# Edits to an antibody Fv directed at a bacterial YdeI/OmpD-associated protein

The target was a bacterial bacteriocin-protection, YdeI or OmpD-associated protein, or possibly one domain of it.

Target sequence: MKYVTTIHQIGNNTGIEISEQQLEELGGGKKPLVVVTLNNHTYHSAVGKMEGKFLISLSAENRKKANVKGGDTLEVEILLDTKPRTVEVPEEFQAVLSKNKIAASAFENLAPSKRKAIVESILTAKTEETRQRRITKAIDTLSR

Starting Fv, numbered sequentially along each chain: VH: EVQLVESGGGLIQPGGSLRLSCAASGFTISDSNMSWVRQAPGKGLEWVSVIFRTGSIYYADSVKGRFTISRDNSKNTLYLQMNSLRAEDTAVYYCARLPQPDQNYWGQGTLVTVSS VL: DIQMTQSPSSVSASVGDRVTITCRASQGVLNGLAWYQQKPGKAPKLLIYAASNLQSGVPSRFSGSGSGTDFTLTISSLQPEDFATYYCQQLTSFPPGTFGPGTKVDIK

Predicted complex (target, then binder):
Amino acid sequence: MKYVTTIHQIGNNTGIEISEQQLEELGGGKKPLVVVTLNNHTYHSAVGKMEGKFLISLSAENRKKANVKGGDTLEVEILLDTKPRTVEVPEEFQAVLSKNKIAASAFENLAPSKRKAIVESILTAKTEETRQRRITKAIDTLSR
Amino acid sequence: EVQLVESGGGLIQPGGSLRLSCAASGFTISDSNMSWVRQAPGKGLEWVSVIFRTGSIYYADSVKGRFTISRDNSKNTLYLQMNSLRAEDTAVYYCARLPQPDQNYWGQGTLVTVSS
Amino acid sequence: DIQMTQSPSSVSASVGDRVTITCRASQGVLNGLAWYQQKPGKAPKLLIYAASNLQSGVPSRFSGSGSGTDFTLTISSLQPEDFATYYCQQLTSFPPGTFGPGTKVDIK
């Protein structure tokens, strides 16, 4: 979907607001994963809620790449990010996840970049002891 | 120094055509969201058209199909081609950049009079 | 298409008075609203962008508030140079760029 918006500036942070009506038109619920395009720059993000508003984060890196700043009024395109980022979960980690419903659910609800970070942390372990320790830590964090 | 200078206005009969130009200096039109706004004598401001930096274009219903906004980035110039002109198109036409922090620029306006 | 209204259509007030002008959109425009001042024979001048942000060089007696559909421009202490017509412009609904009908402020 395309719409015109004015970029929110709150201190050093910026965001793109999307209305509840626009979220209904988008069709992915109230906090979907999205693909954002502005000024021919495309990035991935998620809709969050802050102070009664639905906002999509716009990082300083993405502002630089799109050549925009807070207070700018411009056209944005928002699409649902419906293709899950495929992260090959190691069999060891998948086995532990399958035994812990809370951790499995939390892992599936993570942003794709956070899922990838966990998997890469496990895959890059230099010893089996470190690998198991990282699996245990990930499960503990996800079960909280 | 930023300037926007409109030209091409004048007296034209109904059904005629005019092309307005807006020469920009001090900033790059292709990096900006640009609009045409008109004001009939004694009346309020009426938005006419916008071209976004991305090249997306929108028109007011009152001019859709008759007016065409365009830009020539090599000349740093915005255009409004006005066809099938009507008496109600009589106005001062302004070239303007959409609001931005610390930067909002309007031209001086050019008068278009459509009269028999 | 979006409809914009302003209230009041005109007001006469004395120097030092607080003047409040409202703008209402028929559809939500988030924070995509600007306020302009226009004096006779001149191009409009931007006062407020993104509903509440004061443009550089605009006196602090001007302020904007609101979001969604209801917006307010306030002049906290009217000055002689504030005689003008004031317009809101919505930027984020279709068609983008629609103006309100204007509010004329006359100084007594």
């Amino acid at each position: 979907m395309k719409y015109v918006t004015t970029i929110h500036q709150i201190g050093n942070n910026t965001g793109i607001e999307i209305s509840e009506q626009q979220l209904e038109e988008l069709g992915g619920g109230k906090k979907p994963l999205v693909v954002v395009t502005l000024n021919n720059h495309t990035y991935h993000s998620a809709v969050g809620k802050m102070e009664g508003k639905f906002l999509i984060s716009l990082s300083a890196e993405n502002r630089k790449k799109a050549n925009v700043k807070g207070g700018d009024t411009l056209e944005v395109e928002i699409l649902l990010d419906t293709k899950p980022r495929t992260v090959e979960v190691p069999e060891e980690f998948q086995a532990v996840l399958s035994k812990n419903k809370i951790a499995a659910s939390a892992f599936e609800n993570l942003a794709p970049s956070k899922r990838k970070a966990i998997v890469e942390s496990i895959l890059t372990a230099k010893t089996e002891e470190t690998r198991q320790r990282r699996i245990t830590k990930a499960i503990d964090t996800l079960s909280r | 120094e930023v300037q926007l200078v409109e030209s091409g206005g004048g007296l034209i009969q109904p059904g005629g055509s005019l092309r307005l130009s807006c020469a920009a200096s001090g900033f790059t039109i292709s990096d900006s969201n640009m609009s045409w706004v008109r004001q009939a004598p004694g009346k309020g401001l009426e938005w006419v058209s916008v071209i976004f930096r991305t090249g997306s274009i929108y028109y007011a219903d009152s001019v859709k199909g008759r007016f065409t906004i365009s830009r020539d980035n090599s000349k740093n110039t915005l255009y409004l081609q006005m066809n099938s002109l009507r008496a109600e198109d009589t106005a001062v036409y302004y070239c303007a950049r959409l609001p931005q922090p610390d930067q909002n620029y309007w031209g001086q306006g050019t008068l278009v009079t459509v009269s028999s | 298409d979006i409809q914009m209204t302003q209230s009041p259509s005109s007001v006469s007030a004395s120097v030092g008075d607080r003047v409040t002008i409202t703008c209402r959109a028929s559809q939500g425009v988030l924070n995509g609203l600007a306020w302009y001042q226009q004096k006779p024979g001149k191009a409009p001048k931007l006062l407020i962008y993104a509903a509440s942000n004061l443009q550089s060089g605009v006196p602090s007696r001007f302020s904007g508030s609101g979001s969604g559909t209801d917006f307010t421009l306030t002049i906290s202490s009217l000055q002689p140079e504030d005689f003008a017509t004031y317009y809101c412009q919505q930027l984020t609904s279709f068609p983008p760029g629609t103006f309100g009908p204007g509010t004329k402020v006359d100084i007594k």

All structures and effects on binding were computed predictions, and none was tested experimentally.

(1) VH F52R and R53H in CDR-H2, combined with VL L30I in CDR-L1, were predicted to impair binding severely. In the starting Fv, VH Phe52 lay against target Val4, Leu74 and Glu75, VH Arg53 touched target Asn39 and hydrogen-bonded to the Asn67 backbone, and VL Leu30 contacted target Glu17 and Ser19. The variant could not be placed reliably on the target, and the starting Fv remained the parent.

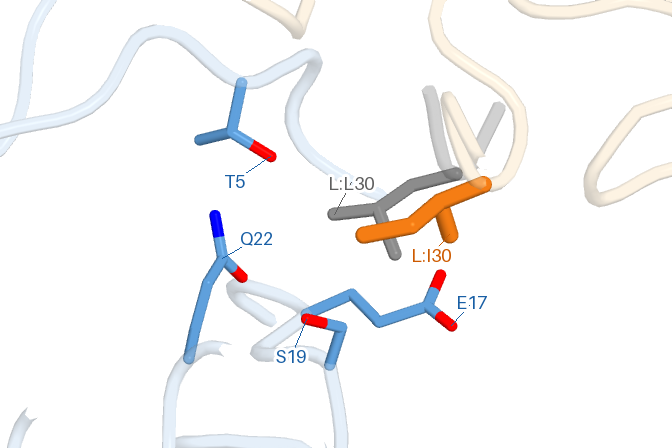
VL L30I overlaid on the parent's pose near target Glu17 and Ser19, with the old side chain gray, the new one orange and target residues blue. These views use one predicted model apiece and draw its polar contacts as dashes; the description keeps to bonds found in a majority of the models.

(2) With VH F52L, VL N31L (CDR-L1) and VL P96A (CDR-L3), predicted binding was greatly reduced. The edits shrank two side chains that had rested on target Val4 and removed the amide beside target His8. Poorer coverage of Val4 may have contributed, but no dependable complex was available to show this. The parent was kept.

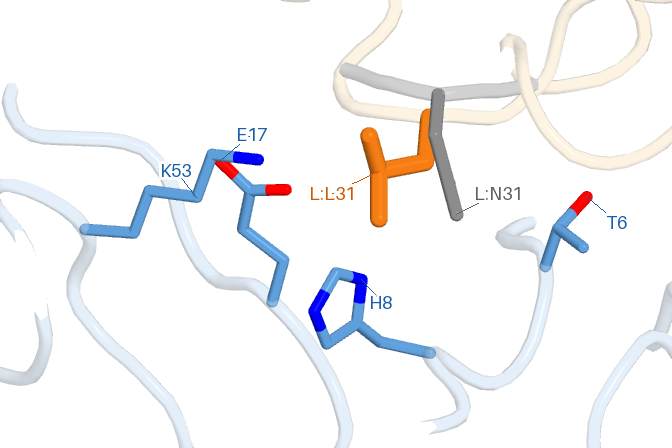
VL N31L with target Thr6, His8, Glu17 and Lys53.

(3) VH Y58R in CDR-H2 left predicted binding essentially unchanged. The tyrosine's hydrogen bond to target Glu75 became a salt bridge, while VH Thr54 gained contact with target Asn39 and VL Thr92 lost contact with target Thr5. A neutral donor and a charged one appeared to serve about equally here, and the edit was not adopted.

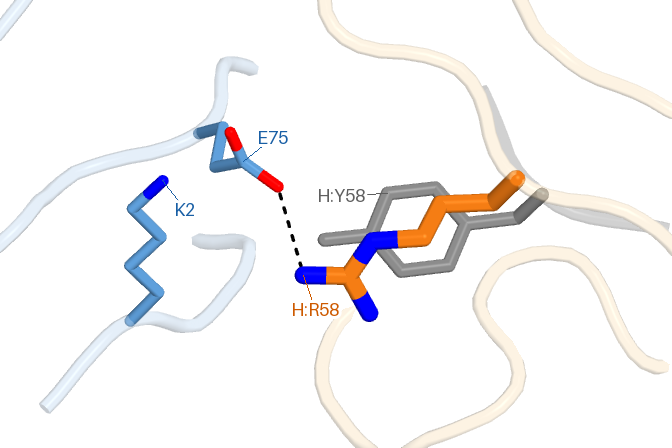
VH Y58R with target Lys2 and Glu75.

(4) VL S93G in CDR-L3 was expected to enhance affinity greatly. Neither serine nor glycine made a persistent target contact. Elsewhere, VL Asn31 gained contact with target Thr6, and VL Leu91 lost its packing against target Thr73. These shifts did not explain the gain, although glycine may have allowed a more favorable loop conformation. This variant became the parent.

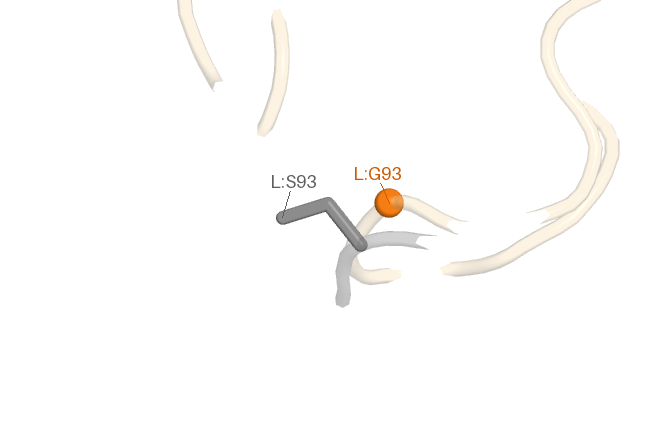
VL S93G, with no target residue near enough to be shown.

(5) The variant carrying VH Q100R in CDR-H3 and VL T92W and F94T in CDR-L3 was a much better predicted binder. VH Gln100 had only grazed target Asp72, whereas arginine formed a salt bridge with it, despite lying against the positively charged target Lys69. VL Thr92 had contacted target Val4 and Thr5; the larger tryptophan reached Tyr3, Thr5 and Gln22. VL Phe94 had no stable contact in the parent, and threonine only brushed target Lys2, Tyr3 and Val4.

VL Gly93 also gained a backbone-to-backbone hydrogen bond with target Val4, while VH Phe52 and Thr54 lost their interactions with target Glu75, and VL Asn31 its contact with target Thr6. The new salt bridge and backbone bond were plausible contributors, but no edit was isolated. All three were carried forward.

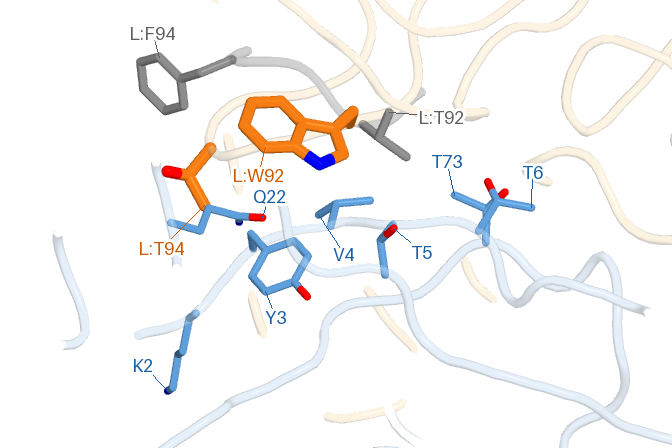
VL T92W and F94T with target residues including Tyr3, Val4, Thr5 and Gln22.

(6) VH R53D and T54D in CDR-H2, VL L30I and the framework edit VL Y49L were together expected to reduce affinity sharply. In the parent, both VH residues lay by target Asn39, VL Leu30 met target Glu17 and Ser19, and VL Tyr49 covered target Gly71. No reliable binding mode emerged. Two new carboxylates in a loop facing target Glu75 may have been repulsive, and the variant was discarded.

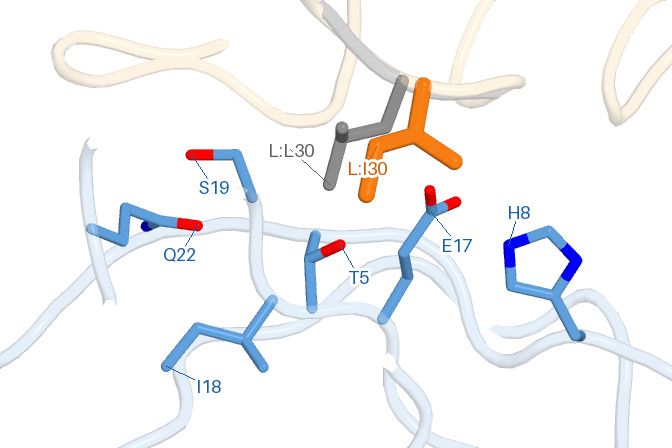
VL L30I overlaid on the parent's pose, with target residues including Glu17, Ser19 and Gln22.

(7) VL L30R alone was predicted to impair binding strongly. Arginine kept the leucine's contacts with target Glu17 and Ser19, adding a salt bridge to the former and a hydrogen bond to the latter. VH gained contacts too, so the modeled interactions did not account for the decline. Leucine was retained.

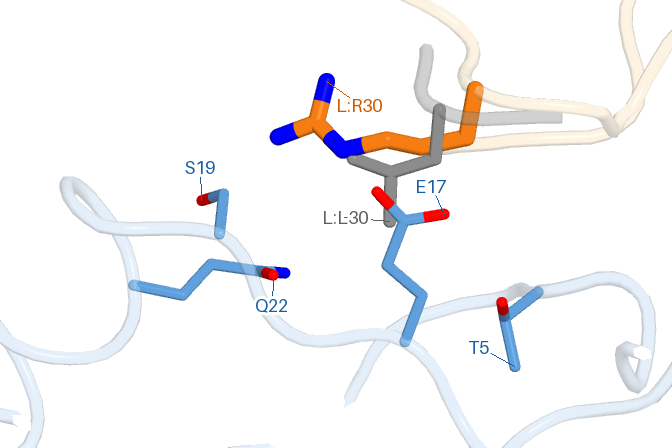
VL L30R with target Thr5, Glu17, Ser19 and Gln22.

(8) Predicted binding was much reduced by VH P99G and R100N in CDR-H3 with VL G32F in CDR-L1. VH Pro99 had lightly touched target Gly71 and Thr73, and VL Gly32 had just reached target Thr6. The variant's placement was uncertain, but neutral asparagine could not have preserved the salt bridge from VH Arg100 to target Asp72. The parent stood.

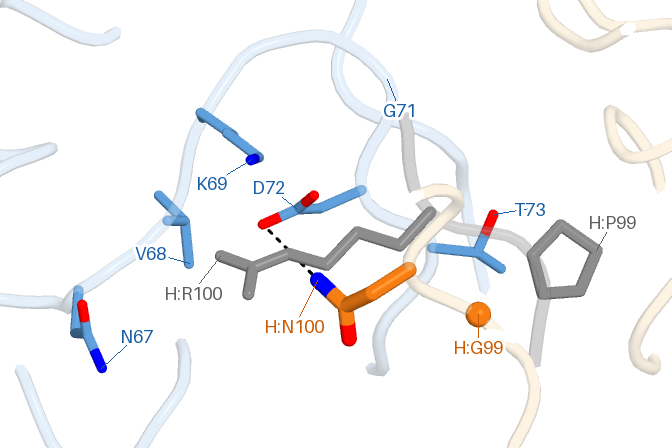
VH R100N and P99G with target residues including Lys69, Asp72 and Thr73.

(9) Combining VH F52W, R53E and L98G (the last in CDR-H3) with VL Y49F gave a far poorer predicted binder. In the parent, VH Phe52 sat on target Val4 and Leu74, and VL Tyr49 on target Gly71. VH Arg53 made marginal contacts around target Asn67, as did VH Leu98 with target Thr73. Without a trustworthy model of the new complex, the cause remained unresolved, and none of the edits was kept.

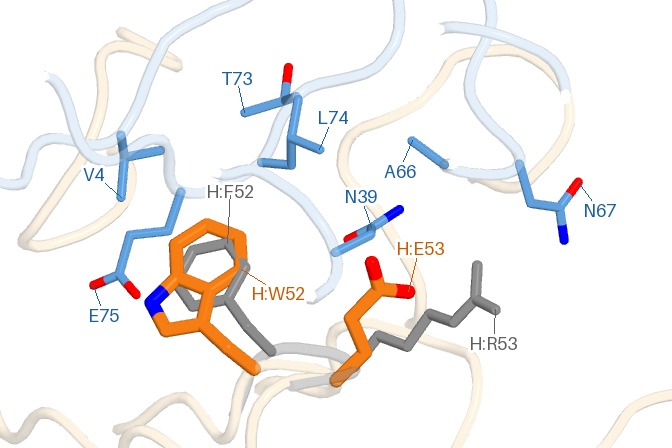
VH F52W and R53E overlaid on the parent's pose, with target residues including Val4, Asn39, Leu74 and Glu75.

(10) VH S56R (CDR-H2) and P99L, with VL A51V (CDR-L2) and G97L (CDR-L3), were predicted to improve binding. VH Arg56 replaced the serine's hydrogen bond to target Glu75 with a salt bridge, although it also lay against the like-charged target Lys2. VH Leu99 packed against target Thr73 and formed a main-chain hydrogen bond with it, perhaps because leucine has the backbone NH that proline lacks. VL Leu97 added nonpolar contact with target Val4 where glycine had made none, while VL residue 51 stayed out of steady contact.

Among the losses were the hydrogen bond from VH Asn33 to the target Thr73 backbone and the contact of VH Phe52 with target Leu74. The four edits entered the parent together, their separate contributions unknown.

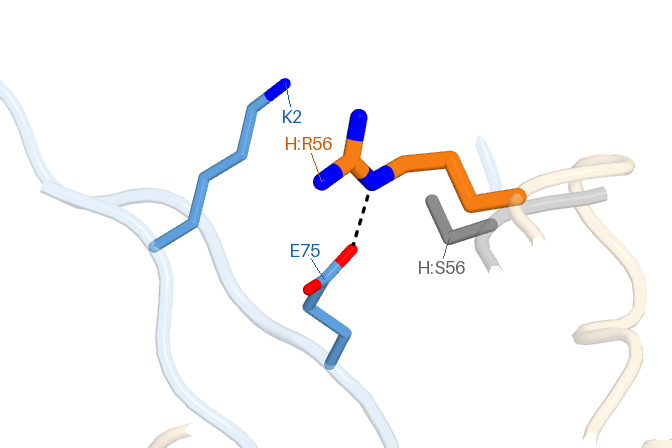
VH S56R with target Lys2 and Glu75.

(11) VH Y58F with VL L30F, L91F and G93A was expected to reduce affinity substantially. Removing the VH Tyr58 hydroxyl eliminated its hydrogen bond to target Glu75. VL Phe30 reached target Ser19 as well as Glu17, and in CDR-L3, VL Phe91 firmed up a slight contact with target Thr73 while VL Ala93 kept the backbone bond to target Val4. The lost hydroxyl or the loss of glycine's flexibility may have outweighed the added packing. The variant was set aside.

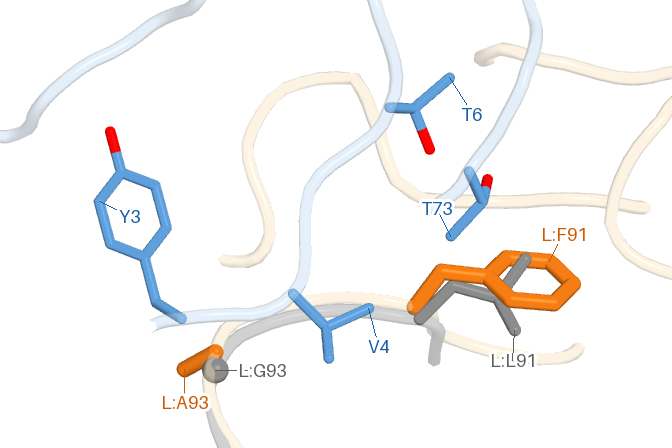
VL L91F and G93A with target Tyr3, Val4, Thr6 and Thr73.

(12) The variant bearing VH T54Y and VL L30Y, Y49A and A50G was a poorer predicted binder. VH Tyr54 kept the threonine's contact with target Asn39, hydrogen-bonded to its backbone and extended to Asn40, and VL Tyr30 added contact with target Ser19. However, trimming VL Tyr49 and the adjacent CDR-L2 Ala50 removed packing on target Gly71 and a slight contact with Thr6. These losses may have offset the gains, and the parent was retained.

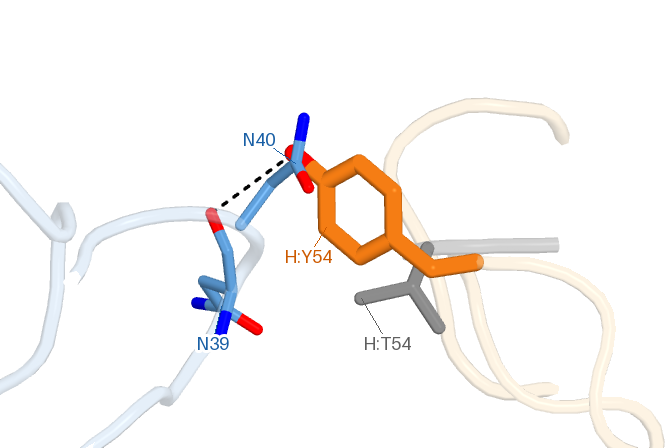
VH T54Y with target Asn39 and Asn40.

(13) With VH L99M and R100Y plus VL L97F, predicted binding was reduced. Both new VH residues only skimmed the target, giving up the main-chain bond to Thr73 and the salt bridge to Asp72, a likely source of the decline. VL Phe97 still contacted target Val4, and VH Asn33 regained its bond to target Thr73. The edits were not carried forward.

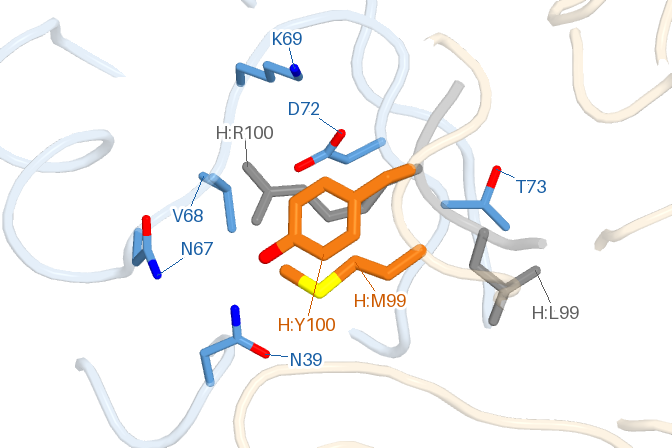
VH R100Y and L99M with target residues including Lys69, Asp72 and Thr73.

(14) VH R100Y and P101I in CDR-H3, together with VL G32R, were predicted to impair binding greatly. They removed the arginine paired with target Asp72, replaced the proline resting on target Gly71 and introduced a long side chain where glycine had approached target Thr6. No credible docked arrangement was obtained to distinguish these effects, and the parent was unchanged.

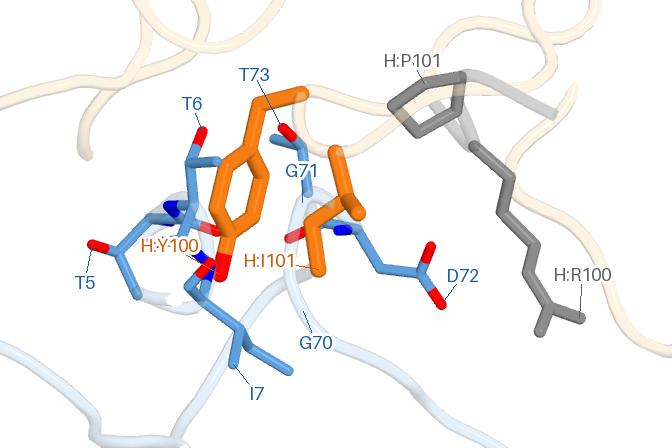
VH R100Y and P101I overlaid on the parent's pose, with target residues including Gly71, Asp72 and Thr73.

(15) The single edit VH F52N produced a far poorer predicted binder. Phenylalanine had lain against target Val4 and Glu75, whereas the asparagine variant had no well-defined position on the target. A small polar amide probably could not replace the ring's nonpolar surface, and phenylalanine was kept.

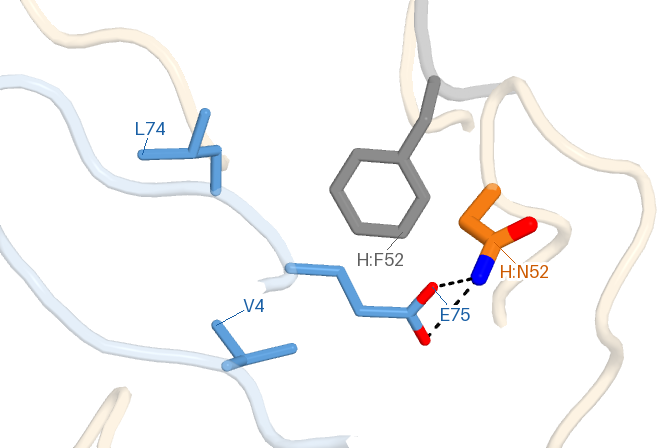
VH F52N with target Val4, Leu74 and Glu75.

Variant 10 was the best design overall, with a confidently modeled interface and much better predicted binding than the starting Fv. It carried VH S56R, P99L and Q100R, and VL A51V, T92W, S93G, F94T and G97L.

Final Fv: VH: EVQLVESGGGLIQPGGSLRLSCAASGFTISDSNMSWVRQAPGKGLEWVSVIFRTGRIYYADSVKGRFTISRDNSKNTLYLQMNSLRAEDTAVYYCARLLRPDQNYWGQGTLVTVSS VL: DIQMTQSPSSVSASVGDRVTITCRASQGVLNGLAWYQQKPGKAPKLLIYAVSNLQSGVPSRFSGSGSGTDFTLTISSLQPEDFATYYCQQLWGTPPLTFGPGTKVDIK

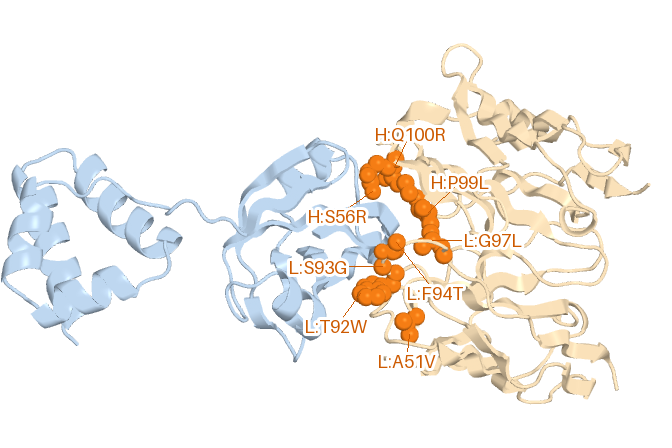
The final complex, with the target pale blue, the Fv pale orange and side chains differing from the start as orange spheres.

Overall, the predictions favored a binder that engaged the target strands around Val4 and Thr73 through backbone hydrogen bonds, from VL Gly93 and VH Leu99, and covered Val4 with nonpolar VH Phe52, VL Pro95 and VL Leu97. They also favored designs with VH Arg100 at target Asp72, VH Arg56 and a hydrogen-bond donor at VH 58 facing target Glu75, VL Trp92 by target Gln22, and the rings of VL Tyr49 and VH Pro101 on target Gly71. Most of these preferences rested on combined edits or modeled contacts. Single edits gave the firmest support to phenylalanine at VH 52, glycine at VL 93 and leucine over arginine at VL 30. The predictions argued against replacing those residues, giving up the Asp72 salt bridge, or assuming that an extra salt bridge or aromatic contact would by itself improve binding.